How does a binder grip a surface where acidic side chains, basic side chains and a few nonpolar ones lie side by side across several β-strands and their loops? Any charged group it covers gives up water and needs a partner in return. That is the problem posed by this site on a lipocalin-like domain-containing protein from Pseudomonadota.

The target sequence: MAVSKKLSGVVIFLLLTLTACHNQKNHTNHPLIGAWYLASVAWISDEQTQRIEQAQPALFLFNKSHYSLMWSPKQSPRVPFEDLSNPTQEEILQGFRSIVFNAGTYQVLGNQITATAEVAKVPGFEGGQQFYHFKMEKDKLILTMYDETYPDGSKPKWSGQWETEFTLVKVKP

The starting binder, a nanobody: DVQLQASGGGSVQAGGSLRLSCVASQNDAFKYRTGWYRQVPGSQRERVALISLDVPRYAGSVEGRFTISRDNAKNSIYLQMNNLKPEDSAVYYCRARDDNIYWGQGTQVTVSS

Structure prediction before any mutation:
Amino acid sequence: MAVSKKLSGVVIFLLLTLTACHNQKNHTNHPLIGAWYLASVAWISDEQTQRIEQAQPALFLFNKSHYSLMWSPKQSPRVPFEDLSNPTQEEILQGFRSIVFNAGTYQVLGNQITATAEVAKVPGFEGGQQFYHFKMEKDKLILTMYDETYPDGSKPKWSGQWETEFTLVKVKP
Amino acid sequence: DVQLQASGGGSVQAGGSLRLSCVASQNDAFKYRTGWYRQVPGSQRERVALISLDVPRYAGSVEGRFTISRDNAKNSIYLQMNNLKPEDSAVYYCRARDDNIYWGQGTQVTVSS
């Protein structure tokens, strides 16, 4: 039918144009994909830098569309529960405070990442977003969180004041 | 230890332009929250412009008129100041960071009405 051929030609041309515009969101050719260990972490503000030179065990995972990260913000190893099955209230509190995790979807635009949490350490953060800049330095991935938005659209009090810089090393297969 | 050398200040009439330069003695001196501050006598230094993560940010009073840039090959940052106003008169300081904070010596900008 002549109408369907003309519409298919016009749609193909318009889709190629739209595909070129949408291909700026390229998830498949960026260096993020893989598994990463955390070597070091720094918190950076206008006035100070706080640094852990040898970070605690951590794992950052990126596939084409999803991420998962877990790490400890502590200088020292996490304190084991005395009885792993039956921790005290204080052990639970210290355990909660010594780990950071979230996972969800992400999009890349240039060297910037918008990550949307679907699972998070902090109950109620699901749907929140974290904003990162990334770059490669030799074999290391430098991943810097520079802002965050709660699910309701508000921002934490530290917004604009602090950045968290992760130095990541690729997990060998 | 990082040494910073600022230059490019001077006197101009309102509406004029100046370009400030700051050269660092070490590579990667402008790695973190790096930029320009200014100080009028009797006041605290105020942030004018900074670059963090390749993103420039400006004080509201200079947005649209000032542009910060960085040239890593020359270990330099710049502040292009257009449409200058008398209230822009100050000593301008560049600042660099690693784990420590480093200041340049300052360069005077004077804008006459």

All structures and binding outcomes here are computed, and none is measured. Numbering is sequential along each chain and follows no antibody scheme. Each candidate is built from, and compared with, the best design so far, which I call the parent sequence.

The first candidate has serine in place of Thr34 and glutamine in place of Arg97. Thr34, in CDR1, has no lasting contact, while Arg97, in CDR3, hydrogen-bonds to the target's Thr49 and the backbone of Ser45 and Gln48. Predicted call: greatly reduces binding. No reliable bound arrangement emerges, so neither substitution can be singled out, and both are dropped.

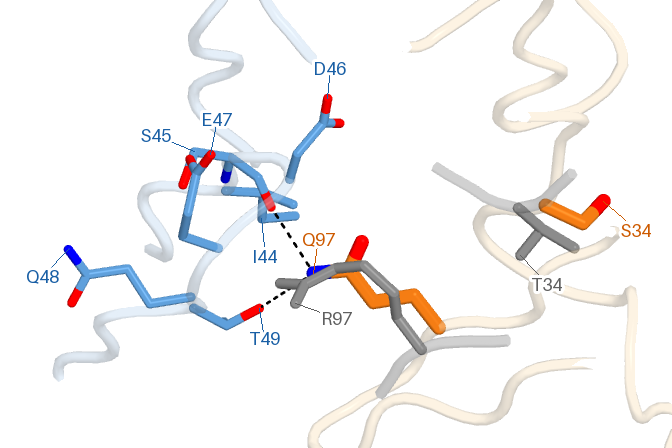
Glutamine in place of Arg97 and serine in place of Thr34 by target Ile44 through Thr49, with old side chains gray, new ones orange and target residues blue. Throughout, dashed lines are the polar contacts of just the one model drawn; some don't hold up in repeat predictions, and the text doesn't count them.

Next comes valine in place of Thr34 alone, exchanging a hydroxyl for a methyl at a position with no steady target partner. This variant is predicted to engage the target less strongly than the parent sequence does. Its placement is uncertain and the contacts don't explain the loss. Threonine stays.

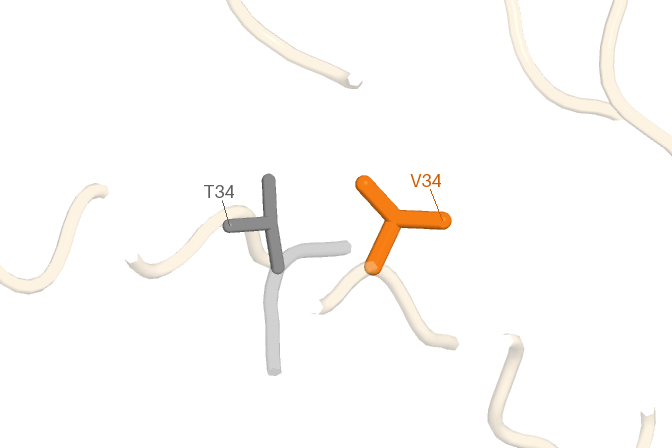
Valine in place of Thr34, with no target residue near enough to draw.

Now take methionine in place of Leu50, phenylalanine in place of Leu53 and leucine in place of Ile101. In CDR2, Leu50 grazes target Asp46 and Leu53 rests on target His133, Thr144 and Tyr146; in CDR3, Ile101 leans on target Glu47. Assessed against the target: a large loss in predicted affinity, with no dependable complex. A rigid ring may fit poorly at 53, but the other two substitutions could also be responsible.

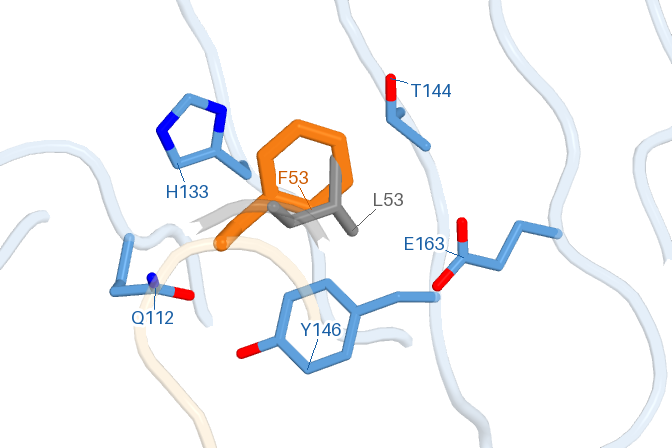
Phenylalanine in place of Leu53, near target His133, Thr144 and Tyr146.

Consider tyrosine in place of Ser52, a small CDR2 residue that hydrogen-bonds to target Glu163. If this substitution were made, binding would be expected to suffer badly. The variant finds no convincing position, perhaps because the interface as arranged here cannot accommodate the ring. The starting design remains the parent sequence.

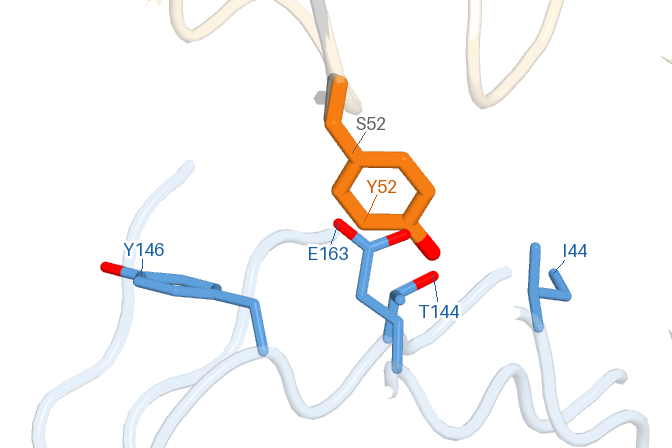
Tyrosine in place of Ser52, with the variant laid onto the earlier design's pose beside target Ile44, Thr144, Tyr146 and Glu163.

The next candidate has isoleucine in place of Val55, lysine in place of Arg95 and glutamine in place of Arg97. Val55, in CDR2, brushes target Gln112. Arg95, in CDR3, bonds to the backbone of target Asp46 and pairs with Glu47, while Arg97 holds the target stretch from Ser45 to Thr49. In the computational screen, the trio is predicted to strengthen binding, and it becomes the parent sequence.

Lys95 keeps the backbone bond and moves the salt bridge to target Asp46, Gln97 keeps the bond to target Ser45, and Ile55 still only brushes Gln112. The binder's framework gains hydrogen bonds, from Tyr37 to target Asp46 and from Arg47 to the backbone of target Gly160, while its Tyr32 loses contacts with target Ile44, Arg51 and Glu165. Slimmer side chains may let the binder settle differently around the acidic loop, though no single substitution can be credited.

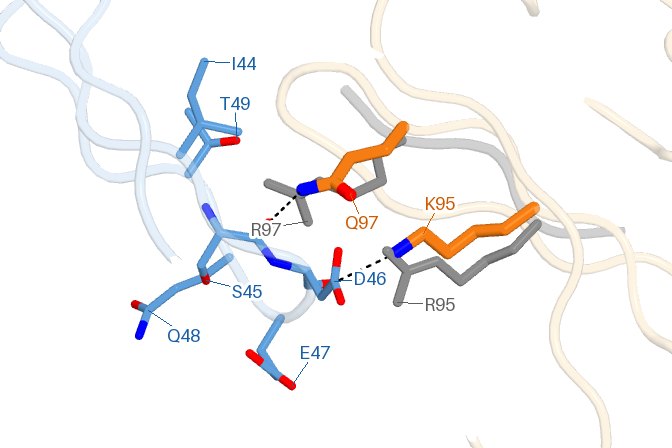
Glutamine in place of Arg97 and lysine in place of Arg95, along target Ile44 through Thr49.

Then comes histidine in place of Gln97, which bonds to the backbone of target Ser45. With histidine, the binder is predicted to rank far below the parent sequence. No trustworthy complex forms; possibly the stiff ring cannot reach the backbone as a flexible arginine or glutamine can.

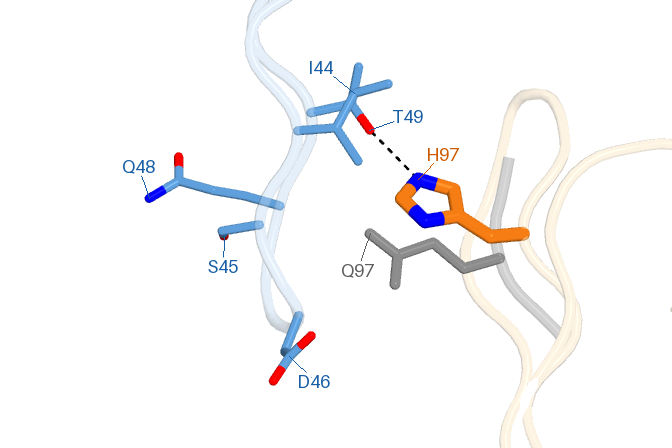
Histidine in place of Gln97, near target Ser45, Gln48 and Thr49.

Tyrosine in place of Ser52 is now tried on the current parent sequence, where the serine still bonds to target Glu163. Predicted call: greatly enhances binding. The substitution is carried forward.

The ring lies against target Ile44 and Thr144, and the tyrosine hydrogen-bonds to Thr144 and Glu165, plausibly suiting a patch that is part nonpolar and part polar. Binder Tyr32 regains its bond to target Glu165, binder Arg33 gives up target Glu163 and gains Ile44, and binder Leu53 shifts from target Thr144 and Tyr146 to Lys135. The same substitution thus has opposite outcomes in two backgrounds. The intervening changes at 55, 95 and 97 presumably allow a seating with room for the ring.

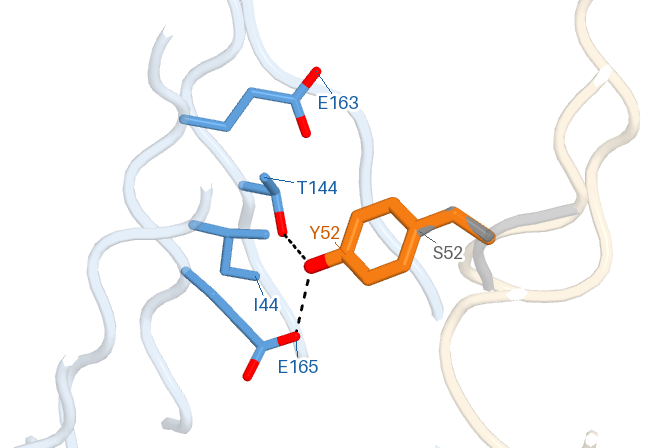
Tyrosine in place of Ser52, with the old binder laid onto the new pose beside target Ile44, Thr144, Glu163 and Glu165.

In CDR1, a candidate puts asparagine in place of Asp28, valine in place of Ala29 and serine in place of Lys31, none of which consistently touches the target. This variant is predicted to engage the target about as strongly as the parent sequence does. The new residues also find no partner, which probably explains the indifference, although Gln97 adds a bond to the backbone of target Gln48. None is kept.

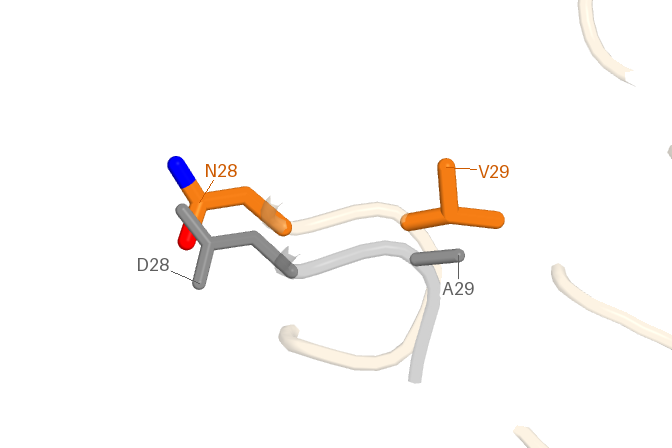
Asparagine in place of Asp28 and valine in place of Ala29, with no target residue within drawing range.

Asparagine in place of Asp28, by itself, removes a negative charge that has no target partner. Assessed against the target: essentially no change in predicted affinity. Asn28 makes no lasting contact either, so this charge seems to matter little, and the parent sequence stands.

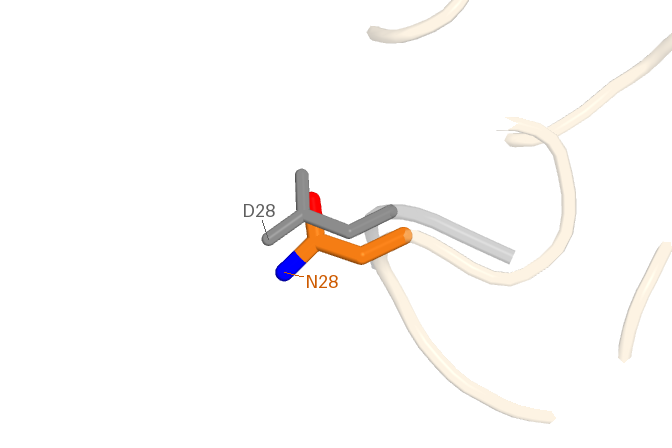
Asparagine in place of Asp28, with no target residue close enough to show.

Next are arginine in place of Tyr52 and asparagine in place of Gln97. The tyrosine spans target Ile44, Thr144 and Glu165, and the glutamine now reaches target Ser45 and Thr49. If both were made, predicted binding would be severely compromised. No clear binding mode survives. Arginine may be a poor stand-in for the ring despite the nearby acids, or asparagine may be one carbon too short.

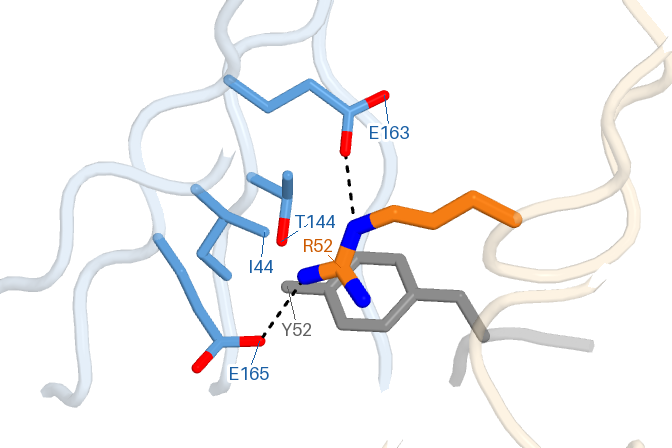
Arginine in place of Tyr52, among target Ile44, Thr144, Glu163 and Glu165.

Another candidate has isoleucine in place of Leu53 and serine in place of Asp54. Leu53 sits against target His133, Lys135 and Ile142, and Asp54 forms a salt bridge with that lysine. In the screen, the pair is predicted to weaken binding sharply. Ile53 loses His133, Ser54 hardly reaches Lys135, and binder Ile55 comes off target Asn111. The lost charge pair and the thinner packing are both plausible causes.

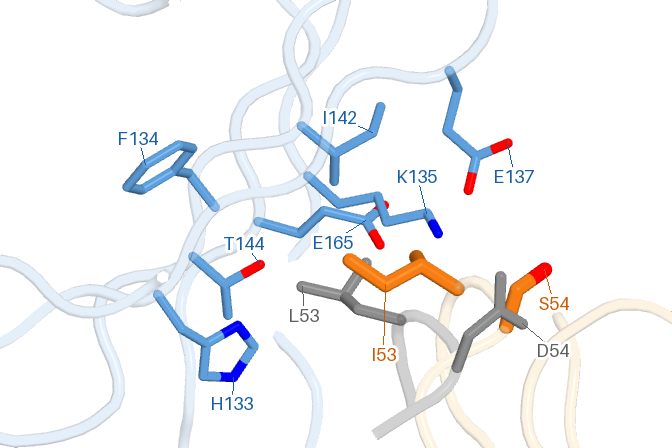
Isoleucine in place of Leu53 and serine in place of Asp54, facing target His133, Lys135 and Ile142.

Now valine in place of Thr34, still without a target contact, accompanies methionine in place of Leu53, which touches target His133, Lys135 and Ile142. With these, the binder is expected to rank above the parent sequence, and both are carried forward.

Met53 keeps all three partners and adds target Phe134 and Thr144, as a longer, unbranched chain might. Val34 makes no steady contact. The gain comes despite lost packing by binder Ile55 and Arg57 and a lost salt bridge from Lys95 to target Asp46. Methionine is the likelier contributor, but it is not tested alone.

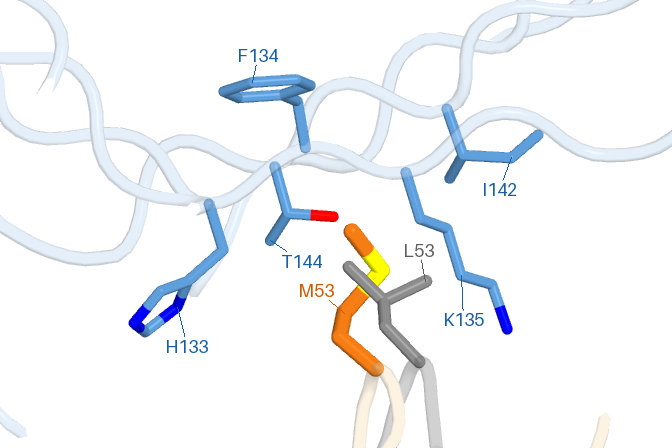
Methionine in place of Leu53, near target His133, Phe134, Lys135, Ile142 and Thr144.

Take leucine in place of Met53, which covers that patch, with arginine in place of Lys95, which bonds to the backbone of target Asp46. Predicted call: reduces binding. Leu53 touches only target His133 and Ile142. Arg95 keeps the backbone bond and presses against Asp46, while binder Arg47 loses its packing there. The smaller footprint at 53 fits a preference for methionine, though the arginine may contribute too.

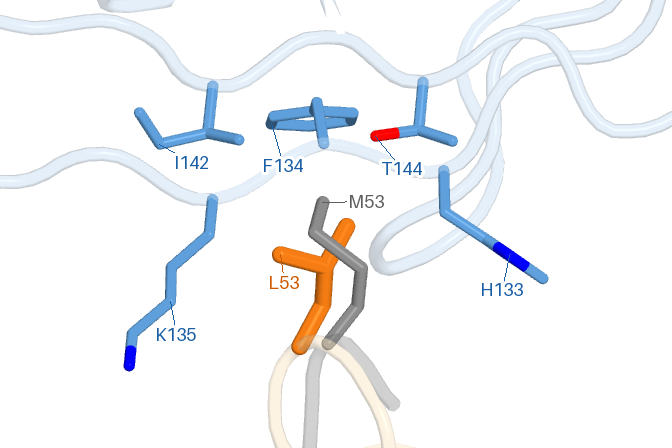
Leucine in place of Met53, beside target His133, Phe134, Lys135, Ile142 and Thr144.

The following candidate has glutamate in place of Tyr32, phenylalanine in place of Tyr52 and asparagine in place of Asp98. Both tyrosines hydrogen-bond to target Glu165, and Asp98 bonds through its backbone to target Thr49. This variant is predicted to engage the target far less strongly than the parent sequence does, and it cannot be placed reliably. A reasonable inference is that Glu165 loses two donors while gaining a repelling neighbour.

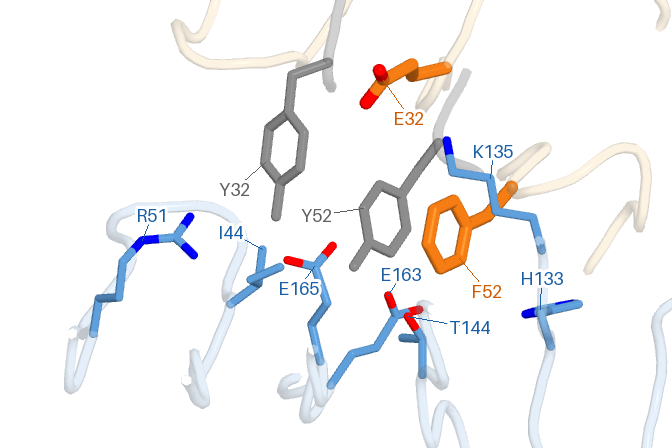
Phenylalanine in place of Tyr52 and glutamate in place of Tyr32, around target Ile44, Arg51, Thr144 and Glu165.

Then come leucine in place of Met53, asparagine in place of Asp54 and valine in place of Lys95. The old residues hold, respectively, the target's patch around Ile142, its Lys135 and its Asp46 backbone. Assessed against the target: a large loss in computed affinity. With no credible complex to inspect, I can only suggest that losing charges at two separate anchors compounds reduced packing.

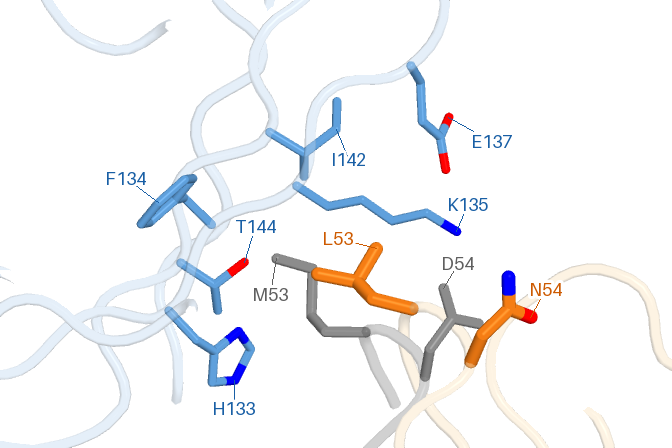
Leucine in place of Met53 and asparagine in place of Asp54, near target His133, Lys135 and Ile142.

Consider aspartate in place of both Tyr52 and Met53, plus valine in place of Ile101. The first two cover the target's strands around Ile44, Ile142 and Thr144, and Ile101 rests on target Glu47. If these were made, binding would be expected to fall steeply. No settled pose appears. Short carboxylates would probably cover those nonpolar surfaces poorly and be repelled by target Glu163 and Glu165.

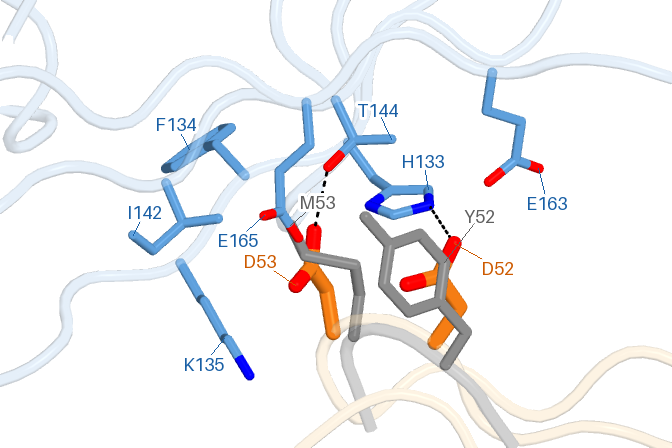
Aspartate in place of Tyr52 and of Met53, by target Ile142, Thr144, Glu163 and Glu165.

Another candidate combines threonine in place of Tyr52, valine in place of Ile55 and arginine in place of Lys95. On the target, Tyr52 contacts Ile44, Thr144, Glu163 and Glu165, Ile55 now leans on His133, and Lys95 holds the Asp46 backbone. In the screen, the combination is predicted to weaken binding greatly, leaving the bound geometry unresolved. Threonine presumably lacks tyrosine's reach, although its effect isn't isolated.

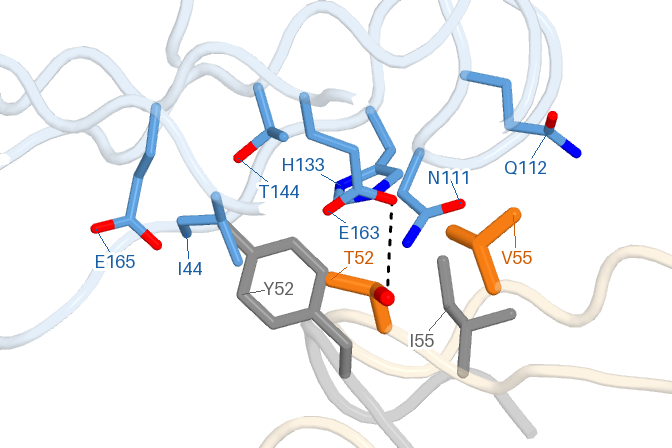
Threonine in place of Tyr52 and valine in place of Ile55, near target Ile44, His133, Thr144 and Glu165.

Now take glutamate in place of Arg57 and glutamine in place of Asp99. Arg57, in CDR2, bonds to target His133 and pairs with Glu163. Asp99, in CDR3, pairs with target Arg51 but lies near the like-charged Glu53. With these substitutions, the binder is predicted to rank below the parent sequence. Glu57 has no steady partner, and Gln99 only skims target Thr49, Arg51 and Glu53. Relieving one repulsion apparently doesn't repay the lost salt bridges.

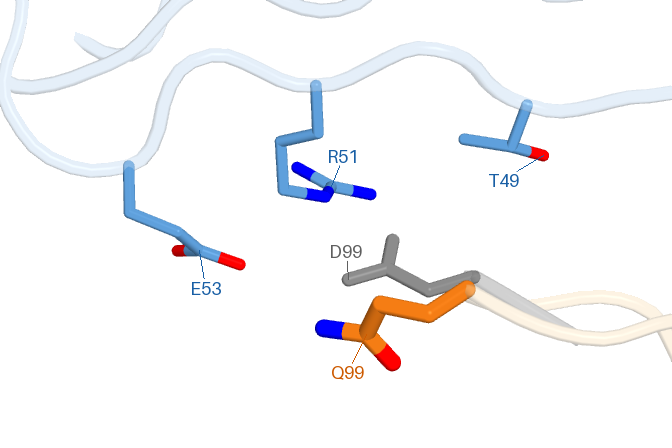
Glutamine in place of Asp99, near target Thr49, Arg51 and Glu53.

The best design overall carries Val34, Tyr52, Met53, Ile55, Lys95 and Gln97. It is predicted to bind far better than the starting design, and its interface is modelled with confidence.

Its sequence: DVQLQASGGGSVQAGGSLRLSCVASQNDAFKYRVGWYRQVPGSQRERVALIYMDIPRYAGSVEGRFTISRDNAKNSIYLQMNNLKPEDSAVYYCKAQDDNIYWGQGTQVTVSS

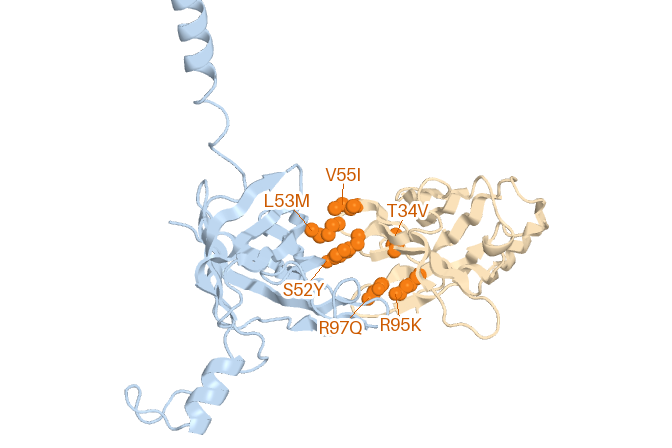
The whole final complex, with the target pale blue, the binder pale orange and side chains that differ from the start as orange spheres.

So what does this target want? On the strands, the predictions favor a tyrosine at binder position 52, to cover target Ile44 and Thr144 and share Glu165 with binder Tyr32. Beside it they favor a flexible nonpolar chain at 53, methionine being the best tried. Around the target's Asp46, they favor cations and hydrogen-bond donors from binder Arg33, Tyr37, Arg47 and Lys95, with Gln97 following the adjoining backbone. Tyr52 helps only once Ile55, Lys95 and Gln97 are present, so treat those as a set.

The favored designs also keep complementary charges: binder Asp54 with target Lys135, binder Arg57 with target Glu163, and binder Asp99 with target Arg51. Binder positions 28, 29 and 31 tolerate the changes tried. The predictions disfavor histidine at 97 and, on the evidence of combined substitutions, acids at 32, 52 or 53, any loss of the Tyr52 ring or hydroxyl, and breaking those charge pairs.